# Designing a nanobody against RteC

The target is the RteC protein from Prevotellaceae.

Target sequence: MSNKRDLKRTINYICSDLFAECIAASLYSGEPDQENVKALLASILNIHTNYICRISHPEPGVEKKLYFKNLIKNFNKDVSEVIDQINAMQ

Starting nanobody, numbered sequentially rather than by an antibody scheme: QVQLQESGGGLVQPGGSLRLSCAASGDIFTSFRTGWYRQSPGKQRELVATIFLRRSTNHVYSVKGRFTISRENAKNAWYLQMNSLKPEDTGVYYCHAFYGLANDSWGQGTQVTVSS

A model of the two together, with the target as the first chain:
Amino acid sequence: MSNKRDLKRTINYICSDLFAECIAASLYSGEPDQENVKALLASILNIHTNYICRISHPEPGVEKKLYFKNLIKNFNKDVSEVIDQINAMQ
Amino acid sequence: QVQLQESGGGLVQPGGSLRLSCAASGDIFTSFRTGWYRQSPGKQRELVATIFLRRSTNHVYSVKGRFTISRENAKNAWYLQMNSLKPEDTGVYYCHAFYGLANDSWGQGTQVTVSS
């Protein structure tokens, strides 16, 4: 399991790439729904902030290994949903 | 775990070209980033190029304009076109797929030798 610094660094990397990819997809789309693009960009920023915070401030009373295992699983699920929405922009 | 298989390596003269291919043997439809790394003897593995998922379009990350990465999502494959090869490009080239936090795969490596 990666230490907290590596985890945060990887999340920064993934979210930055998703943000850039969303912008690129909207530019190559013919007439993208601008409100949908804005909502998706906001979702990416919220994912970033939320997971960085959860890494920095783990919930007390939860076994540490299980906490980070679930955090990784949930992050990957949220990222997969963002990728599906980016791909749907056509 | 997805298995990755490189191909296209070999011996080539300086100034020549090679095209490396990486094929995934499992379902990696949701891989976020694919790429190529290389390792020369006595050195650490270094990034050569990556391409991010964007509806089968390419995101070129080249080495001094000589290398071009591309990806075919329908085939679960990606490629490294290497032009104007130099002896310093000699090394073992590894393909890499990243499909999530703490979730990645490496190929076994293919030798590229640039020598007269």

Every structure and outcome here is computed from a model of the interface, not measured.

## Trial 1

Problem: What do R33F in the binder's CDR1 loop and G100H in CDR3 do?

Solution: They are predicted to destabilize the complex, so the starting design remains the baseline. Neither design can be placed reliably on the target, leaving no contacts to explain why.

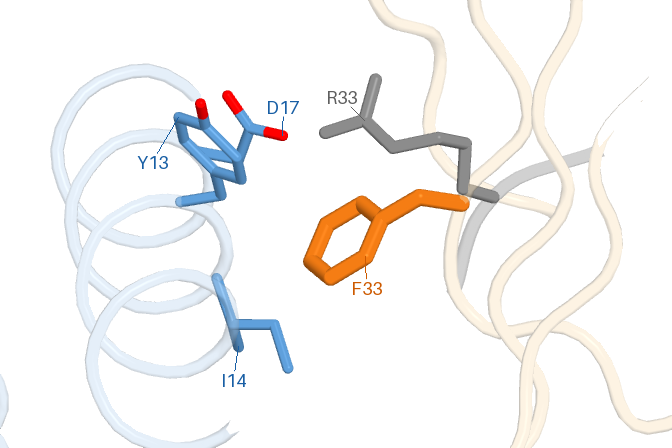
R33F near target Y13, I14 and D17, with the old side chain gray, the new one orange and target residues blue. Only one of the repeated predictions is pictured each time, with dashes for its possible hydrogen bonds; some don't hold up in repeat predictions, and the text doesn't count them.

## Trial 2

Problem: What if R54F and R55E replace two arginines in CDR2?

Solution: Destabilization is predicted, and both mutations are dropped. The loop loses positive charge, but with the binding arrangement still uncertain, the cause is unclear.

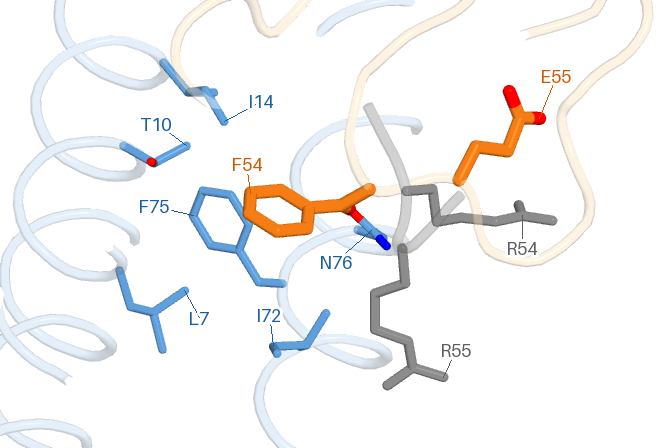
R54F and R55E near target L7, T10, I14 and F75, with the old binder overlaid on the new pose.

## Trial 3

Problem: How does adding charges through T30K in CDR1 and A102D in CDR3 play out?

Solution: The pair is predicted to stabilize the complex and becomes the baseline. The binder now has a defined position, with K30 grazing target S80, I83 and D84, and D102 grazing target I72. Lysine may suit the acidic D84, but these light contacts cannot credit either mutation.

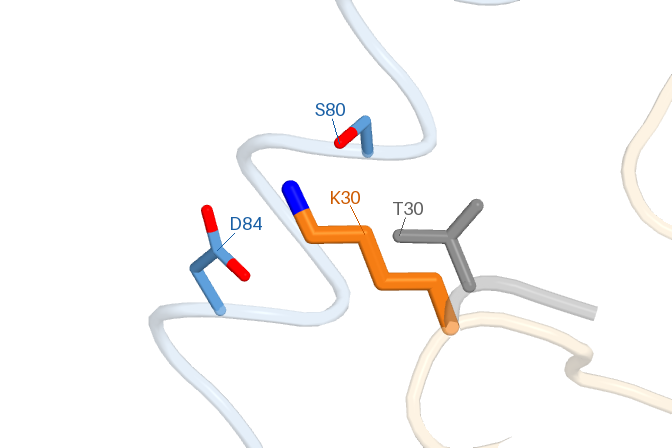
T30K beside target S80 and D84.

## Trial 4

Problem: What follows from L101D in CDR3?

Solution: It is predicted to destabilize the complex greatly, so leucine stays. L101 nestles among target L7, T10, I11, I14, I72 and F75 and makes a backbone hydrogen bond to target N76. With aspartate, no reliable placement remains, probably because burying a charge in this hydrophobic patch is costly.

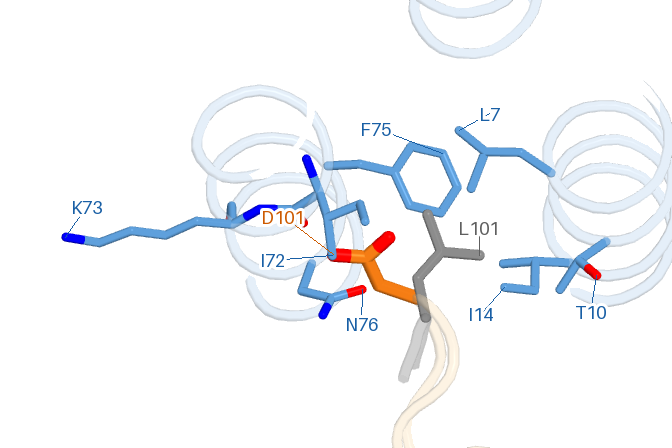
L101D overlaid on the earlier pose, near target L7, I14, I72 and F75.

## Trial 5

Problem: How do R55Y and S56A in CDR2 affect the complex?

Solution: They are predicted to stabilize it, and both join the baseline. Binder R55 forms a salt bridge with target E21. Y55 gives that up but lies along target E21, A24, A25, Y28 and Q90, hydrogen-bonding to Q90. Binder R54, Y55 and A56 all gain backbone hydrogen bonds to E21, whereas S56 has no steady contact. The closer fit plausibly outweighs the lost charge pair, though either mutation may contribute.

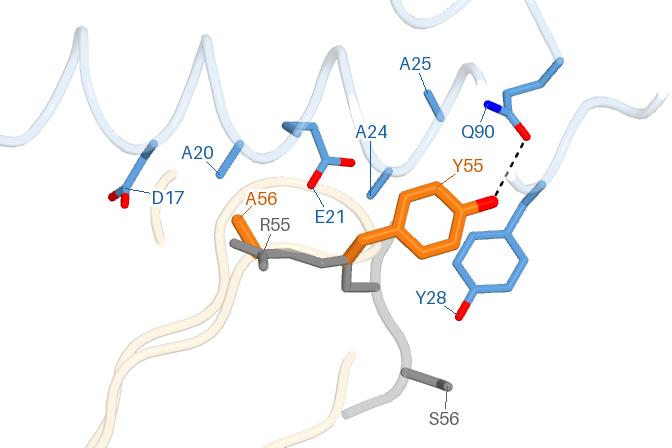
R55Y and S56A with target E21, A24, A25, Y28 and Q90.

## Trial 6

Problem: What about L101N, which puts an uncharged amide in CDR3?

Solution: Strong destabilization is predicted, and the baseline holds. Leucine's packing against target L7, T10, I11, I72 and F75 gives way to an uncertain arrangement. Since asparagine fares like aspartate, the patch seems to need a hydrophobic side chain, not merely a neutral one.

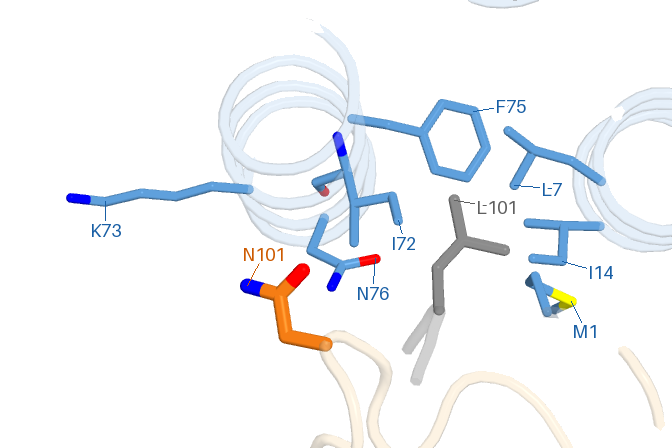
L101N overlaid on the earlier pose, near target L7, I72, F75 and N76.

## Trial 7

Problem: What happens with Y55T in CDR2 plus G100D in CDR3?

Solution: Together they are predicted to destabilize the complex severely, and neither is kept. In the baseline, Y55 covers the target helix from E21 to Y28, while G100 only brushes target N76. The variant has no dependable placement. Threonine may be too small to replace the ring, but the aspartate could also be responsible.

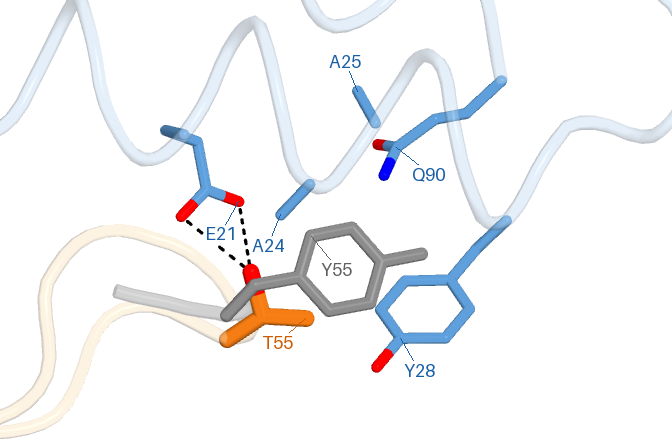
Y55T with target E21, A24, A25, Y28 and Q90.

## Trial 8

Problem: How do T34M in CDR1 and F98R in CDR3 compare with the baseline?

Solution: They are predicted to stabilize the complex and are carried forward. Binder position 34 makes no steady target contact before or after, and R98 rests against target T10 and I14 just as F98 does. The contacts do not explain the gain.

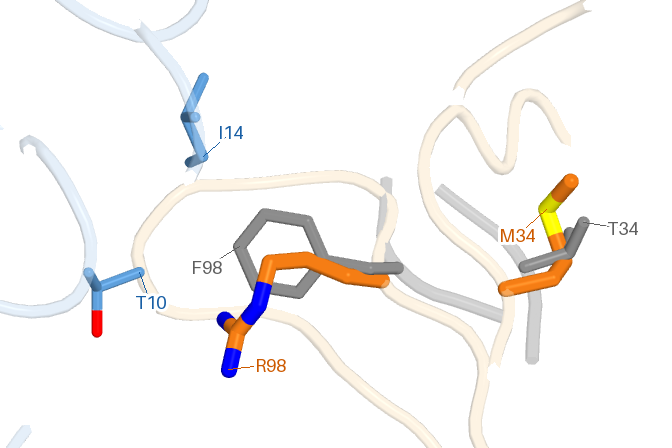
F98R and T34M with target T10 and I14.

## Trial 9

Problem: What is the effect of Y55F in CDR2 with R98Q in CDR3?

Solution: The prediction is a less stable complex, so the baseline stands. Binder F55 keeps the helix packing and the backbone bond to target E21 but lacks the hydroxyl that bonds to target Q90. Binder Q98 loses target I14 and only skims T10. Either loss could matter.

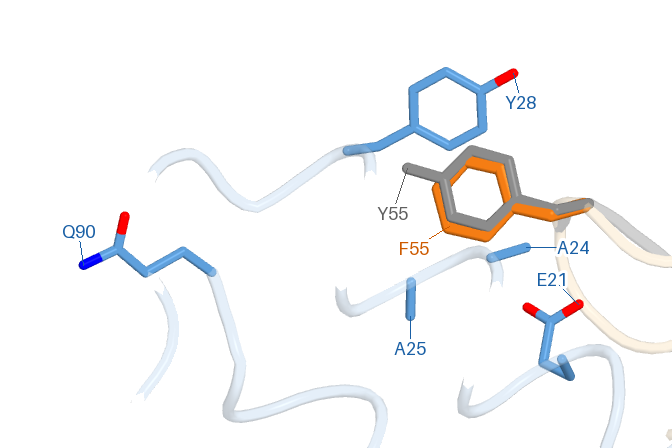
Y55F with target E21, A24, A25, Y28 and Q90.

## Trial 10

Problem: Where do F52R in CDR2 and D102I in CDR3 lead?

Solution: They are predicted to destabilize the complex sharply and are discarded. Binder F52 lies against target D17, L18 and E21; arginine keeps only D17, forming a salt bridge, while binder N58 loses its hydrogen bond to that residue. Binder I102 still meets target I72. Even with another salt bridge, from binder K30 to target D84, new charge pairs apparently cannot offset the losses.

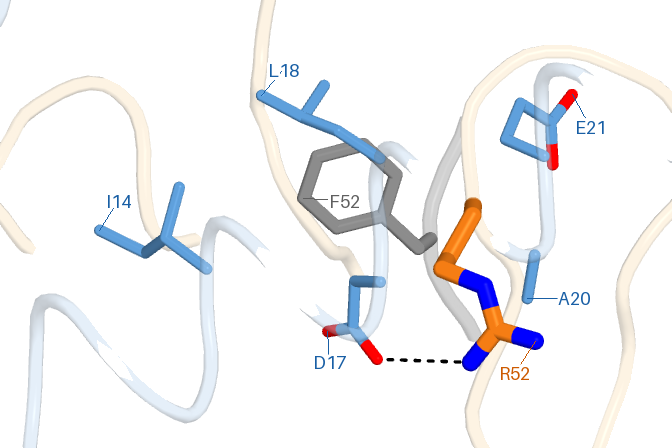
F52R among target I14, D17, L18, A20 and E21.

## Trial 11

Problem: What comes of the smaller side chains of F32L in CDR1 and L53A in CDR2?

Solution: The pair is predicted to destabilize the complex, leaving the baseline unchanged. Binder F32 and L53 both press against target I83. L32 keeps target I14 but trades I83 for D17 and L18, and A53 scarcely reaches target E21. Uncovering the hydrophobic I83 is a plausible cost, although binder K30 gains bonds to target S80 and D84.

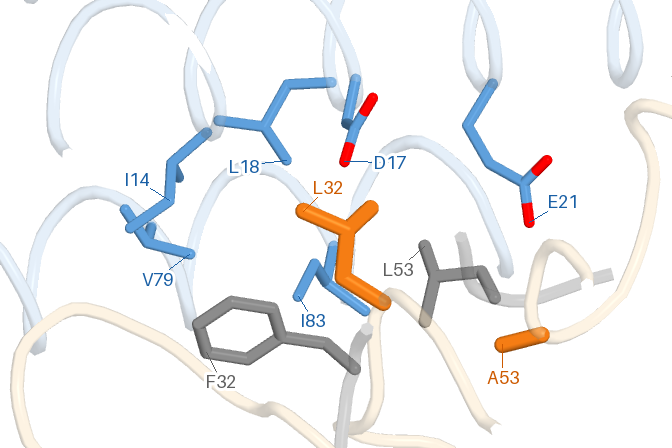
F32L and L53A with target I14, D17, L18, E21 and I83.

## Trial 12

Problem: How does the complex respond to F52K in CDR2 and D102P in CDR3?

Solution: A large destabilization is predicted, and neither mutation stays. The baseline sets F52 against target D17, L18 and E21 and D102 against target I72, but the variant cannot be positioned reliably. Lysine lacks the ring's flat surface, and proline may distort CDR3.

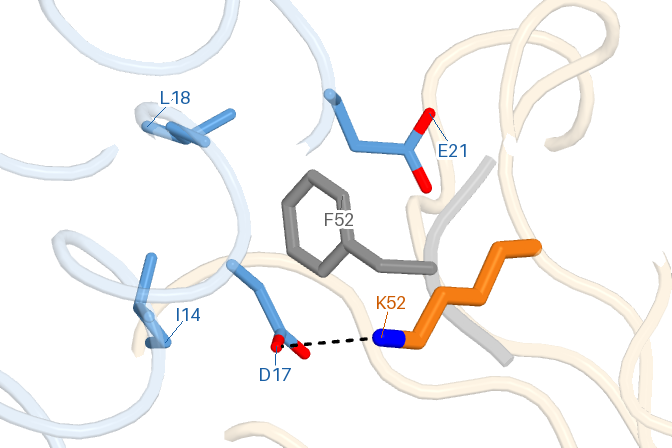
F52K near target I14, D17, L18 and E21.

## Trial 13

Problem: What does G100R, a long side chain in place of a CDR3 glycine, do?

Solution: It is predicted to stabilize the complex and enters the baseline. Arginine packs against target N76, which glycine only brushes. Binder K30 gains target I83 and a salt bridge to D84, and binder F32 reaches target F75. These gains seem to outweigh losses that include the hydrogen bond from binder Y55 to target Q90.

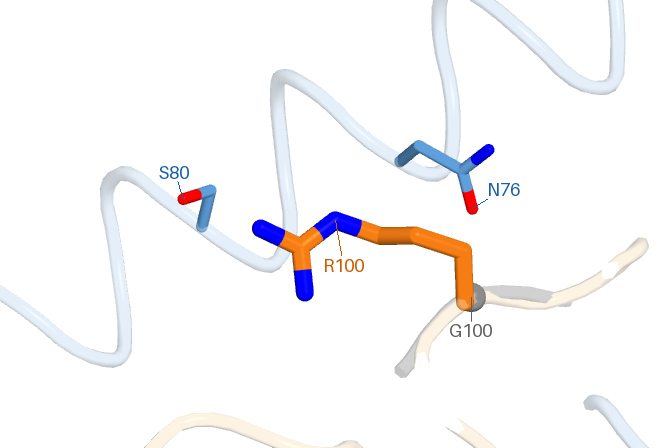
G100R beside target N76 and S80.

## Trial 14

Problem: What results from R33K in CDR1 with D102Y in CDR3?

Solution: The complex is predicted to be strongly destabilized, so both are set aside. Binder K33 preserves the salt bridge to target D17 but loses arginine's packing against Y13. Binder Y102 keeps target I72 and adds L7, but forfeits aspartate's hydrogen bond to N76. Binder F32 also loses target F75 and N76, suggesting a wider disturbance.

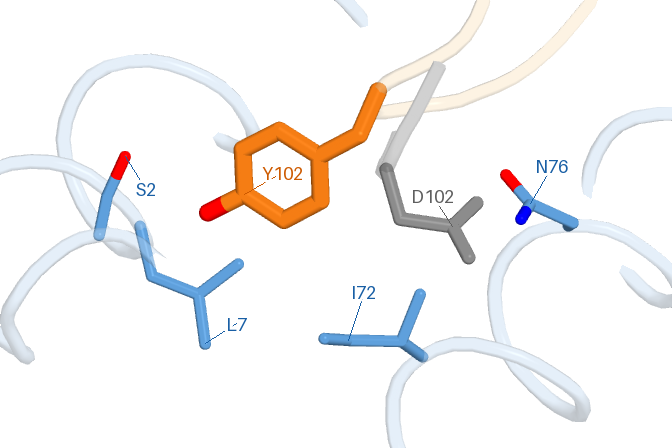
D102Y with target S2, L7, I72 and N76.

## Trial 15

Problem: What if CDR2 takes both F52L and Y55K?

Solution: They are predicted to destabilize the complex greatly, and the baseline is retained. Binder F52 spans target D17, L18, E21 and I83, and Y55 continues along the helix to target Y28. Without these rings the placement is uncertain, perhaps because neither replacement offers as broad a surface.

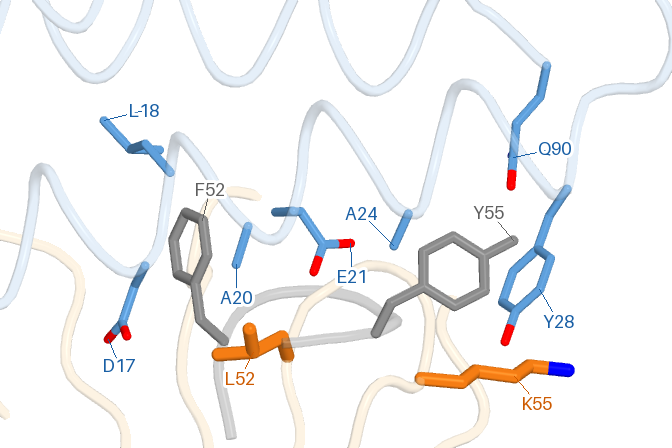
Y55K and F52L near target D17, L18, E21, A24 and Y28.

## Trial 16

Problem: How does Y55N in CDR2 fare alone?

Solution: It is predicted to make the complex far less stable, so tyrosine stays. The ring's contacts with target E21, A24, A25 and Y28 give way to no reliable arrangement. This single mutation suggests that a small polar group cannot replace aromatic packing here.

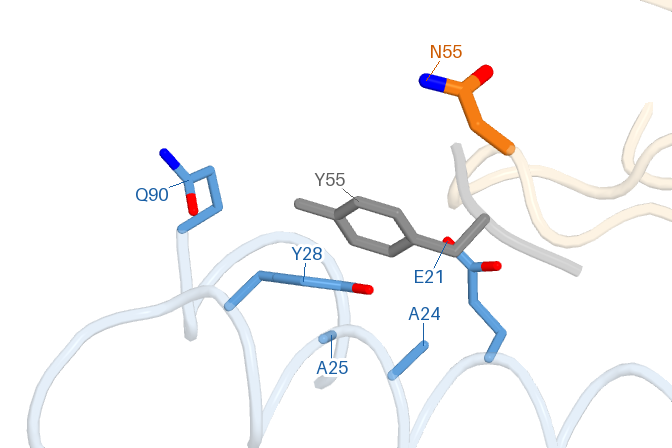
Y55N overlaid on the earlier pose, near target E21, A24, A25, Y28 and Q90.

## What the target wants

The best design comes from trial 13 and carries T30K, T34M, R55Y, S56A, F98R, G100R and A102D. Its complex is predicted to be far more stable than the starting one.

Final sequence: QVQLQESGGGLVQPGGSLRLSCAASGDIFKSFRMGWYRQSPGKQRELVATIFLRYATNHVYSVKGRFTISRENAKNAWYLQMNSLKPEDTGVYYCHARYRLDNDSWGQGTQVTVSS

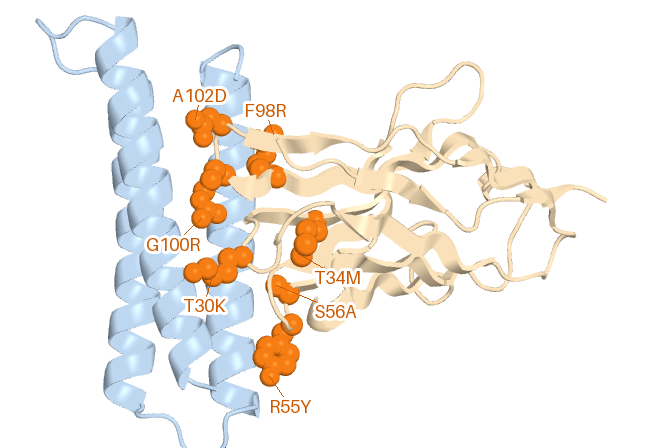
The final complex, with the target pale blue, the binder pale orange and side chains that differ from the start as orange spheres.

The predictions favor hydrophobic and aromatic coverage of the target's helices. Binder L101 fills the patch around target L7, I11, I72 and F75, and binder Y55 covers target E21 to Y28. Binder F32, F52 and L53 gather around target I83, though these positions are tested only in paired mutations.

Polar contacts complete the modelled interface: the backbone bonds of binder residues 54 to 56 with target E21, binder R33 and N58 with target D17, and binder K30 with target D84. Near target N76, the binder's favored residues are arginine at 100 and aspartate at 102.

The predictions disfavor polar replacements for L101, small polar residues at 55, and combinations that remove the rings at 32 or 52, even when a new salt bridge appears.